# Nanobody substitutions against a bacterial isomerase

The target is bacterial (4S)-4-hydroxy-5-phosphonooxypentane-2,3-dione isomerase: MYVTCVYVWVKPENVNDFIQASLENHNYSAKEPGNLRFDVLQSNNDPIQFLLYEAYDSLEAAAAHKQTPHYLRWKETVAPWMAKPREGIPYRALAPQIPLS

The starting binder is a nanobody (VHH): QVKLQESGGGLVQPGESLTLSCAVSVRLDDNIDLGWYRQAPGKQREMVASIFSEGGTVYLDSVKGRFTVSRDNTKNTVKLQMNSLKPEDTAIYYCNALDLFRRGFATYWGQGTQVTVSS

Predicted structure:
Amino acid sequence: MYVTCVYVWVKPENVNDFIQASLENHNYSAKEPGNLRFDVLQSNNDPIQFLLYEAYDSLEAAAAHKQTPHYLRWKETVAPWMAKPREGIPYRALAPQIPLS
Amino acid sequence: QVKLQESGGGLVQPGESLTLSCAVSVRLDDNIDLGWYRQAPGKQREMVASIFSEGGTVYLDSVKGRFTVSRDNTKNTVKLQMNSLKPEDTAIYYCNALDLFRRGFATYWGQGTQVTVSS
């Protein structure tokens, strides 16, 4: 299981646009071969901060995500809305060993 | 499905205040985000203020400290308190809702209310 946490900081004026674009990307990403989870999370403490929790069953499936039309469209669309560069950090999944739906 | 109706717009002098109100046709709950947008003639619609279901708020930089967004879930309303109004605030103001579903979302817009601040 390959987990990446993508930390996002959005310009305040673009938060609503970012939410909508990212929910659309979620809908397509959740249907990708080997996708286990693709969660879009907004911080309760600071509404400009988001976490994308991305889990795939293989490294190949995770790499294929970045070649999809919906990812490339999302990346280009949200680029001007970033308050600072996103950070994608890989994690070792310790629990659960089988993703809950 | 969700209907939004704005009120409270009008003509004011610089430095004056207005309160915009938006009636929402459904019960407000944990899955509805609300906000205000505006569109001046010849410009793109821009976010002014948003209030999320968990209570967090964001503001356009040029209105921060002057405008305050609030929601009343028992009255199914969202309000925009606009203080220290400037001619640059002249626009049609729209209420917006983002309704989050289990497997999707929907966005709703009001018809808009005109705010004019004399130059």
């Amino acid at each position: 299981m390959y987990v990446t946490c993508v930390y996002v900081w959005v310009k305040p004026e673009n938060v609503n646009d970012f939410i909508q674009a990212s929910l659309e990307n979620h809908n397509y990403s959740a249907k990708e071969p080997g996708n286990l989870r693709f969660d879009v999370l907004q911080s309760n403490n600071d509404p400009i901060q988001f976490l994308l929790y991305e889990a795939y069953d293989s490294l190949e499936a995770a790499a294929a995500h970045k070649q999809t039309p919906h990812y490339l469209r999302w990346k280009e669309t949200v680029a001007p809305w970033m308050a600072k560069p996103r950070e994608g950090i890989p994690y070792r999944a310790l629990a659960p060993q089988i993703p809950l739906s | 499905q969700v209907k939004l109706q704005e009120s409270g717009g009008g003509l004011v002098q610089p430095g004056e205040s207005l309160t915009l109100s938006c009636a929402v046709s459904v019960r407000l709950d944990d899955n509805i985000d609300l906000g205000w947008y505006r569109q001046a003639p010849g410009k793109q619609r821009e976010m002014v203020a948003s209030i999320f279901s968990e209570g967090g708020t964001v503001y356009l930089d040029s209105v921060k400290g002057r405008f305050t967004v609030s929601r009343d879930n028992t009255k199914n309303t969202v309000k925009l308190q606009m203080n220290s109004l400037k001619p640059e605030d002249t626009a049609i103001y729209y209420c917006n809702a983002l309704d989050l579903f289990r497997r999707g979302f929907a966005t709703y817009w009001g018809q808009g209310t005109q705010v004019t601040v004399s130059s």

The target's site combines helical residues Val15, Asn16, Ile19, Gln20, Leu23, Glu24 and Asn27, strand residue Gln42, and loop residues Pro12, Glu13, Asn44, Pro47 and Ile48. Numbering runs sequentially along each chain, without an antibody scheme.

All structures and binding effects here are computed, not measured. Each candidate is compared with the parent sequence, the best design up to that point.

## D33N + F52Y + G56A

Q: What follows from these substitutions in CDR1 and CDR2?

A: The modelled interface improves, and this candidate becomes the parent sequence. Binder Asp33 only grazes target Ile19, whereas neutral Asn33 hydrogen-bonds to target Asn16. Tyr52 keeps the old ring's contacts with target Val15 and Pro47 but leaves Ile19, and Ala56 adds a methyl against Pro47. Among other shifts, binder Leu98 reaches target Asn16, while framework Tyr37 loses its bond there. No single substitution can be credited.

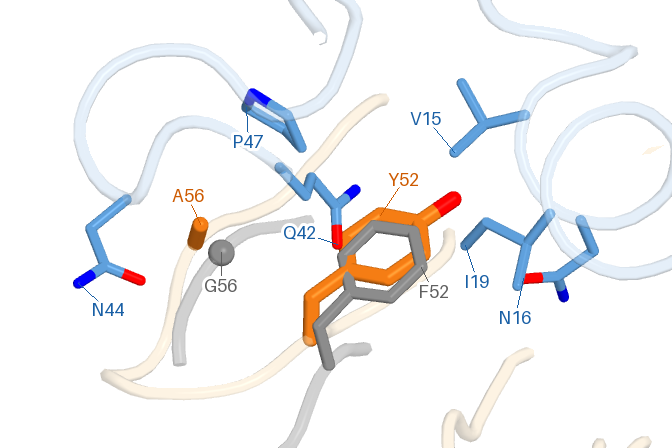
F52Y + G56A near target Val15, Asn16 and Pro47, with old side chains gray, new ones orange and target residues blue. In every panel, a dashed line is a polar contact in that particular model; the discussion ignores those that don't recur across predictions.

## L98K + F105W

Q: How do a charge and a larger ring fare in CDR3?

A: The modelled interface deteriorates sharply, and no reliable pose emerges. In the parent sequence, Leu98 lies against target Asn16, Ile19 and Gln20, and Phe105 against target Leu23. Lysine may bury a charge beside Ile19, or tryptophan may crowd the helix.

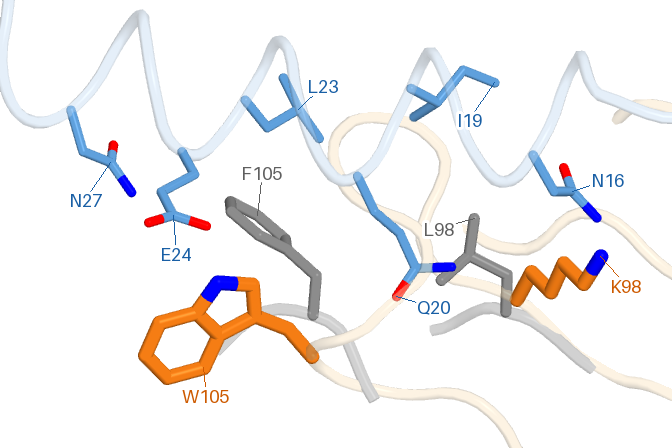
L98K + F105W overlaid on the parent's pose, near target Ile19, Gln20 and Leu23.

## N96L + L98F + L100W

Q: What happens with more hydrophobic bulk in CDR3?

A: Again the modelled interface deteriorates greatly, leaving the binder's placement uncertain. The parent's Asn96 brushes target Asn16, and its Leu100 skims target Ile19 and Leu23. With Leu98 already against the helix, the larger side chains may lack room.

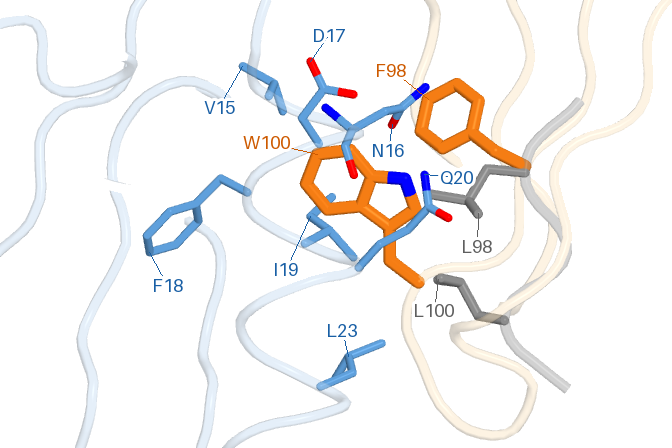
L98F + L100W overlaid on the parent's pose, near target Asn16, Ile19 and Leu23.

## S53A + V58A

Q: What does trimming these CDR2 side chains do?

A: The modelled interface holds about level, and the parent sequence stays. Ala53 lacks the hydroxyl that bonds Ser53 to target Asn44. Val58 touches target Pro12 and Pro47, but Ala58 only brushes Pro12. Binder Phe105 gains contact with target Gln20 as Thr107 loses its bond there. The lost CDR2 contacts seem dispensable or compensated.

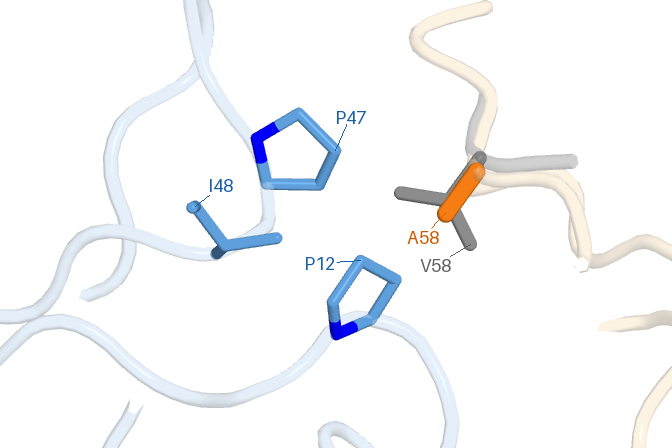
V58A near target Pro12, Pro47 and Ile48.

## Y52V + F105L

Q: How do aliphatic side chains compare with these aromatic ones?

A: A large deterioration of the modelled interface follows, with no dependable pose. The parent's Tyr52 covers target Val15 and Pro47, and its Phe105 meets target Leu23. Valine and leucine remain hydrophobic but may lack the reach and flat faces of rings.

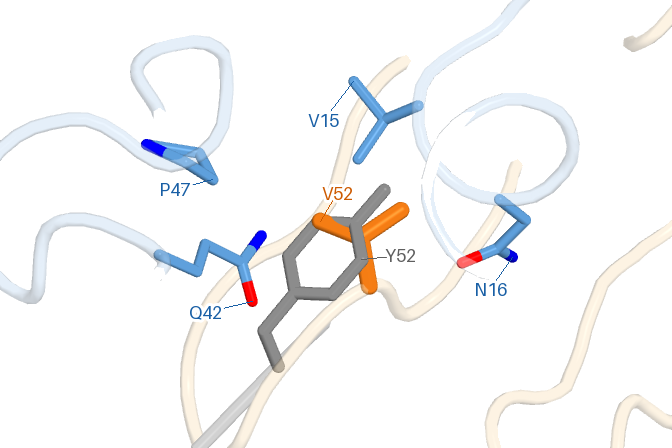
Y52V near target Val15, Asn16, Gln42 and Pro47.

## Y52F + L98Q + L100M

Q: What comes of restoring Phe52 alongside two CDR3 substitutions?

A: The modelled interface deteriorates severely, and the complex cannot be placed with confidence. Phe52 meets target Val15 and Pro47 in the starting binder, so that ring can fit. Polar glutamine may poorly replace Leu98 against target Ile19, though the loss of the Tyr52 hydroxyl or the peripheral Met100 could also contribute.

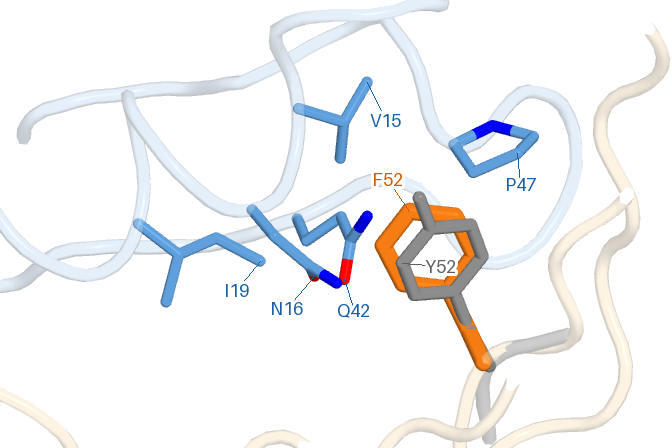
Y52F overlaid on the parent's pose, near target Val15, Asn16 and Pro47.

## N33F + E54L

Q: What if two polar binder residues turn hydrophobic?

A: This candidate improves the modelled interface and becomes the parent sequence. Phe33 trades a hydrogen bond with target Asn16 for packing against Ile19, a natural partner for a nonpolar ring. Leu54 rests against target Asn44, as Glu54 does, but without the charge. Binder Tyr52 and Asn96 now hydrogen-bond to Asn16, plausibly keeping its amide satisfied, although Thr107 loses its bond to target Gln20. Either substitution may drive the gain.

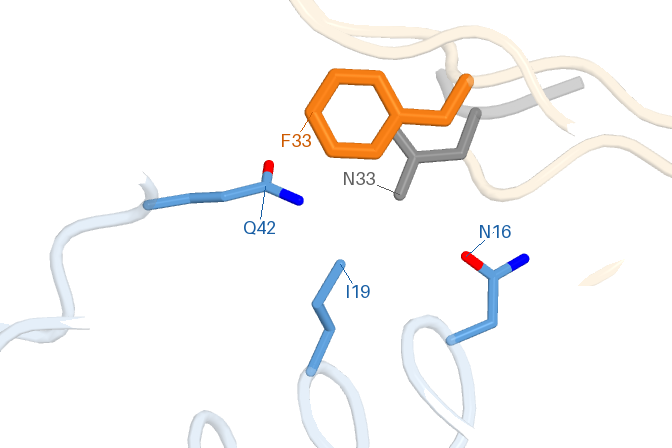
N33F near target Asn16, Ile19 and Gln42.

## N96P + F105L

Q: How does CDR3 respond to proline and leucine?

A: The modelled interface deteriorates markedly, with no trustworthy pose. Proline cannot reproduce the Asn96 side chain's hydrogen bonding to target Asn16 and may distort the base of the loop. Leucine offers less surface than Phe105, which in this parent spans target Gln20, Leu23 and Glu24.

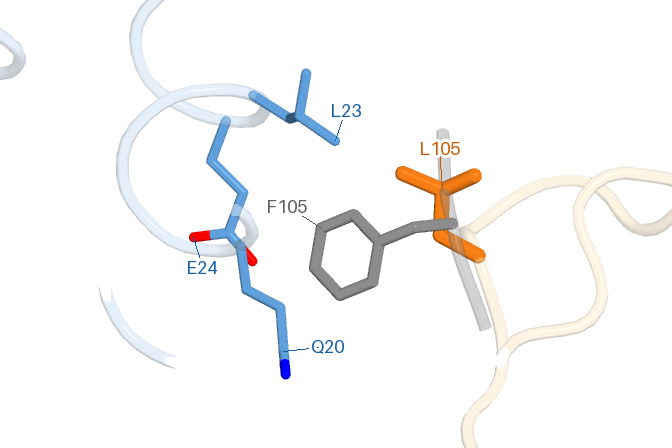
F105L overlaid on the parent's pose, near target Gln20, Leu23 and Glu24.

## F101L + F105Y

Q: What results from replacing both of these CDR3 phenylalanines?

A: The modelled interface deteriorates greatly, and the binder's position becomes uncertain. The contacts do not explain this. Phe101 has no consistent target contact, and tyrosine preserves the ring that meets target Gln20, Leu23 and Glu24. Phe101 might support the loop's shape, but that is an inference.

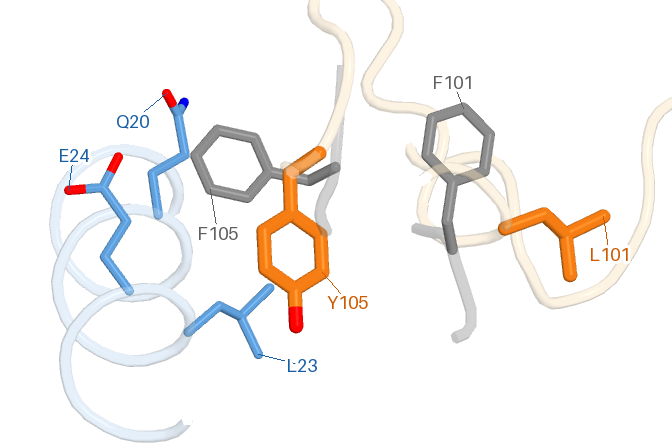
F101L + F105Y overlaid on the parent's pose, near target Gln20, Leu23 and Glu24.

## L100G + F105L + T107L

Q: What do a glycine and two leucines do in CDR3?

A: They bring a steep deterioration of the modelled interface, without a reliable pose. Gly100 drops a side chain that skims target Ile19 and Leu23, Leu105 removes the ring along the helix, and Leu107 removes a hydroxyl near target Gln20. Leu105 recurs among the poor candidates, but never alone.

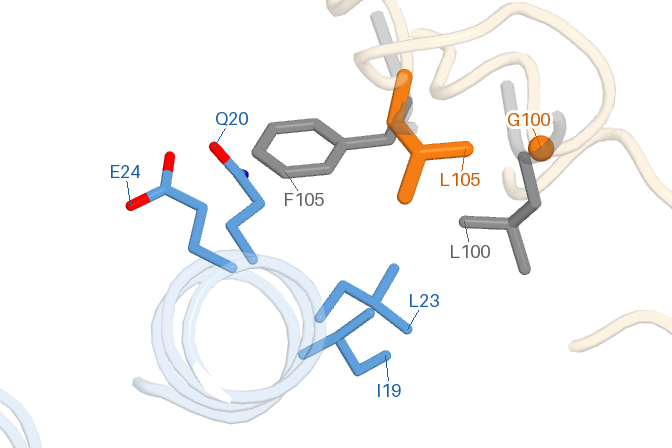
L100G + F105L overlaid on the parent's pose, near target Ile19, Gln20 and Leu23.

## F33Y + A56G

Q: What is the effect of adding a hydroxyl and removing a methyl?

A: The modelled interface is essentially unchanged, so the parent sequence remains. Tyr33 keeps the packing against target Ile19 and adds a hydrogen bond to target Gln42, while Gly56 gives up most of alanine's contact with target Pro47. The effects may cancel, or both may be small.

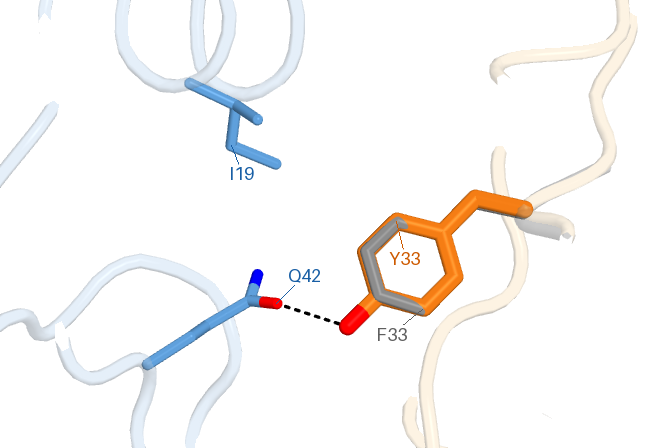
F33Y near target Ile19 and Gln42.

## T57V + F105E

Q: How do valine in CDR2 and glutamate in CDR3 fare?

A: The modelled interface deteriorates heavily, and no pose is convincing. Thr57 only grazes target Pro47, and valine is similar in size. Glu105 seems the likelier cause, since it would put a negative charge beside target Glu24 and nonpolar Leu23.

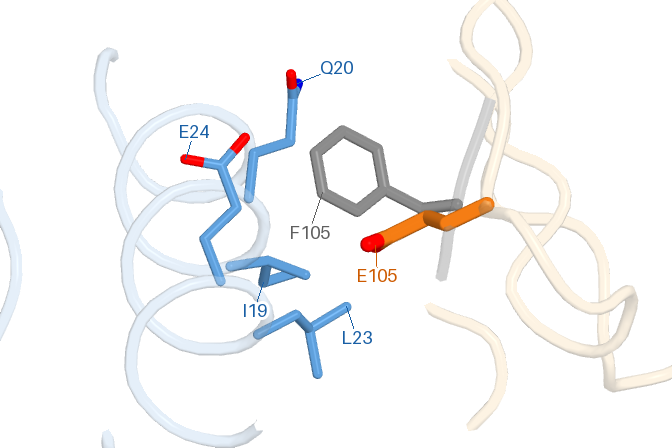
F105E overlaid on the parent's pose, near target Gln20, Leu23 and Glu24.

## R103G + F105Y

Q: What happens when Tyr105 is paired with Gly103?

A: The modelled interface improves, making this the new parent sequence. Arg103 merely brushes target Asn27, whereas Gly103 hydrogen-bonds to it through the backbone, perhaps because glycine lets the loop settle closer. Tyr105 retains the contacts with target Gln20, Leu23 and Glu24, and binder Thr107 regains its bond to Gln20. Tyr105 also appears in the poor F101L candidate, so the accompanying substitution evidently matters.

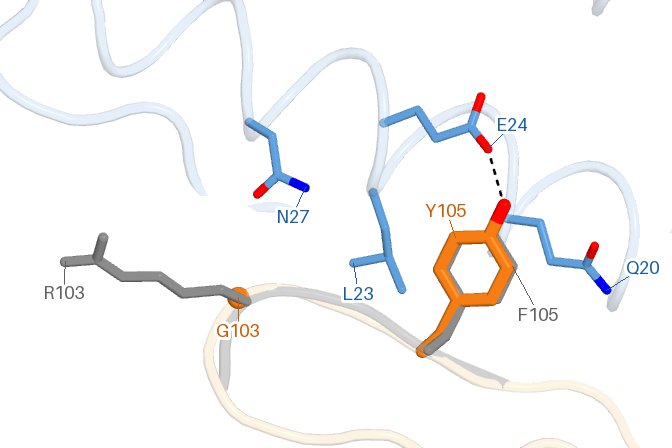
R103G + F105Y near target Gln20, Leu23, Glu24 and Asn27.

## F33W + Y59F

Q: What follows from exchanging aromatic residues in CDR1 and CDR2?

A: The modelled interface deteriorates considerably. Trp33 still meets target Ile19, and Phe59, like tyrosine, only grazes target Pro12. Elsewhere, binder Asn96 and Leu98 lose their contacts with target Asn16, and framework Met47 leaves Pro12. Binder Ser50 gains a bond to Asn16 and Leu100 settles against target Leu23, apparently without compensating. The bulkier ring may displace its neighbors.

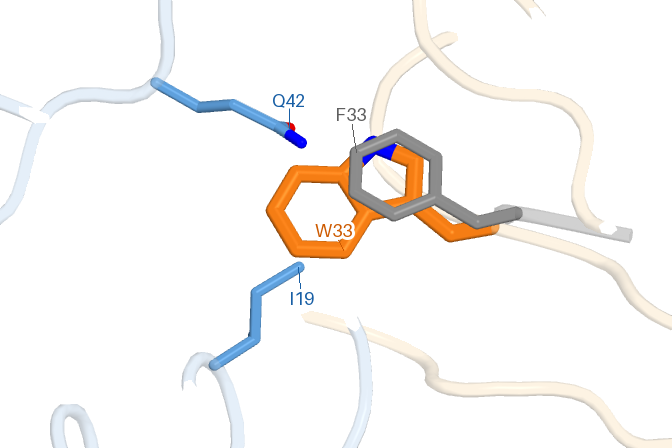
F33W near target Ile19 and Gln42.

## Y52F + Y59R

Q: What does replacing these CDR2 tyrosines do?

A: Deterioration of the modelled interface is large. Phe52 keeps the contacts with target Val15, Gln42 and Pro47 but, lacking the hydroxyl, loses Asn16. Binder Asn96 and Leu98 also leave Asn16, and Thr107 loses its bond to target Gln20. The hydroxyl may organize this network. However, although Arg59 only skims target Pro12, both candidates replacing Tyr59 fare badly, so that position may matter too.

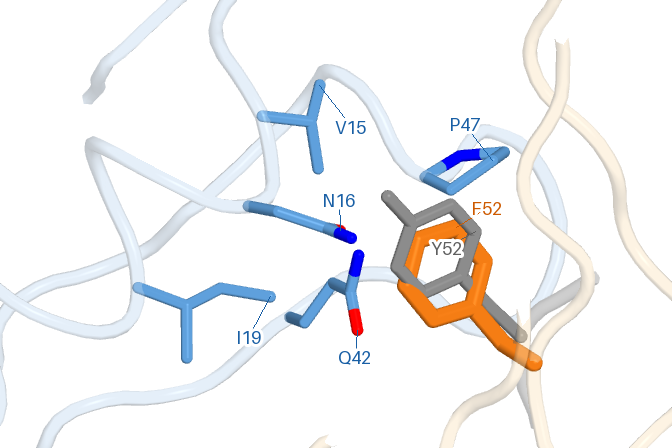
Y52F near target Val15, Asn16, Gln42 and Pro47.

## Y52I + V58W + Y105E

Q: How does the binder take these substitutions across CDR2 and CDR3?

A: The modelled interface deteriorates drastically, leaving no credible pose. Ile52 removes the ring and hydroxyl that engage target Val15 and Asn16, Trp58 may crowd target Pro12 and Pro47, and Glu105 may repel target Glu24. Their effects cannot be separated.

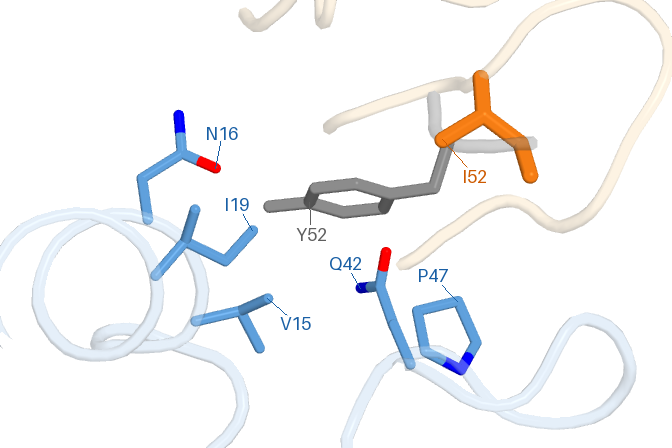
Y52I overlaid on the parent's pose, near target Val15, Asn16 and Pro47.

## The resulting design and what the target wants

The best design is the R103G + F105Y candidate: QVKLQESGGGLVQPGESLTLSCAVSVRLDDNIFLGWYRQAPGKQREMVASIYSLGATVYLDSVKGRFTVSRDNTKNTVKLQMNSLKPEDTAIYYCNALDLFRGGYATYWGQGTQVTVSS

It carries D33F + F52Y + E54L + G56A + R103G + F105Y relative to the start. Its modelled interface is greatly improved and confidently predicted.

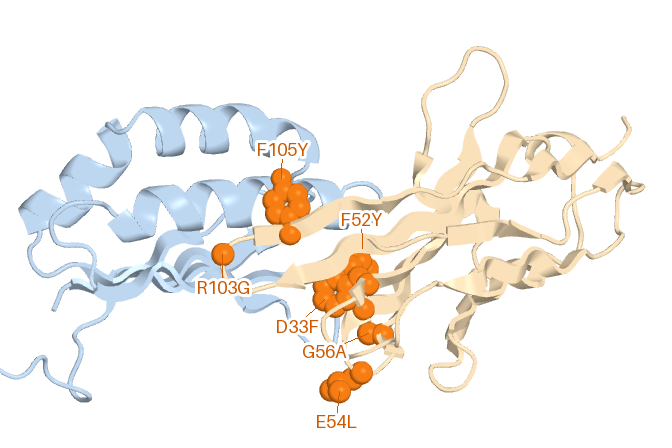
The whole final complex, with the target pale blue, the binder pale orange and side chains differing from the start as orange spheres.

The predictions favor hydrogen-bond partners around target Asn16, supplied by binder Tyr37, Tyr52 and Asn96, with nonpolar packing alongside. Target Ile19 suits Leu98 and a phenylalanine or tyrosine at binder position 33. Tyr52 also covers target Val15 and Pro47, while Met47, Leu54, Ala56 and Val58 line the target's loops. Further along the helix, the predictions favor phenylalanine or tyrosine at binder position 105 against target Gln20, Leu23 and Glu24, with Thr107 bonding to Gln20 and the Gly103 backbone to Asn27.

They disfavor candidates with aliphatic residues at binder position 52 or 105, glutamate at 105, tryptophan at 33 or 105, or replacements for Leu98 and Asn96. Tyr59, Leu100 and Phe101 also deserve caution despite little direct contact. Every substitution is tested alongside others, so these preferences remain inferences.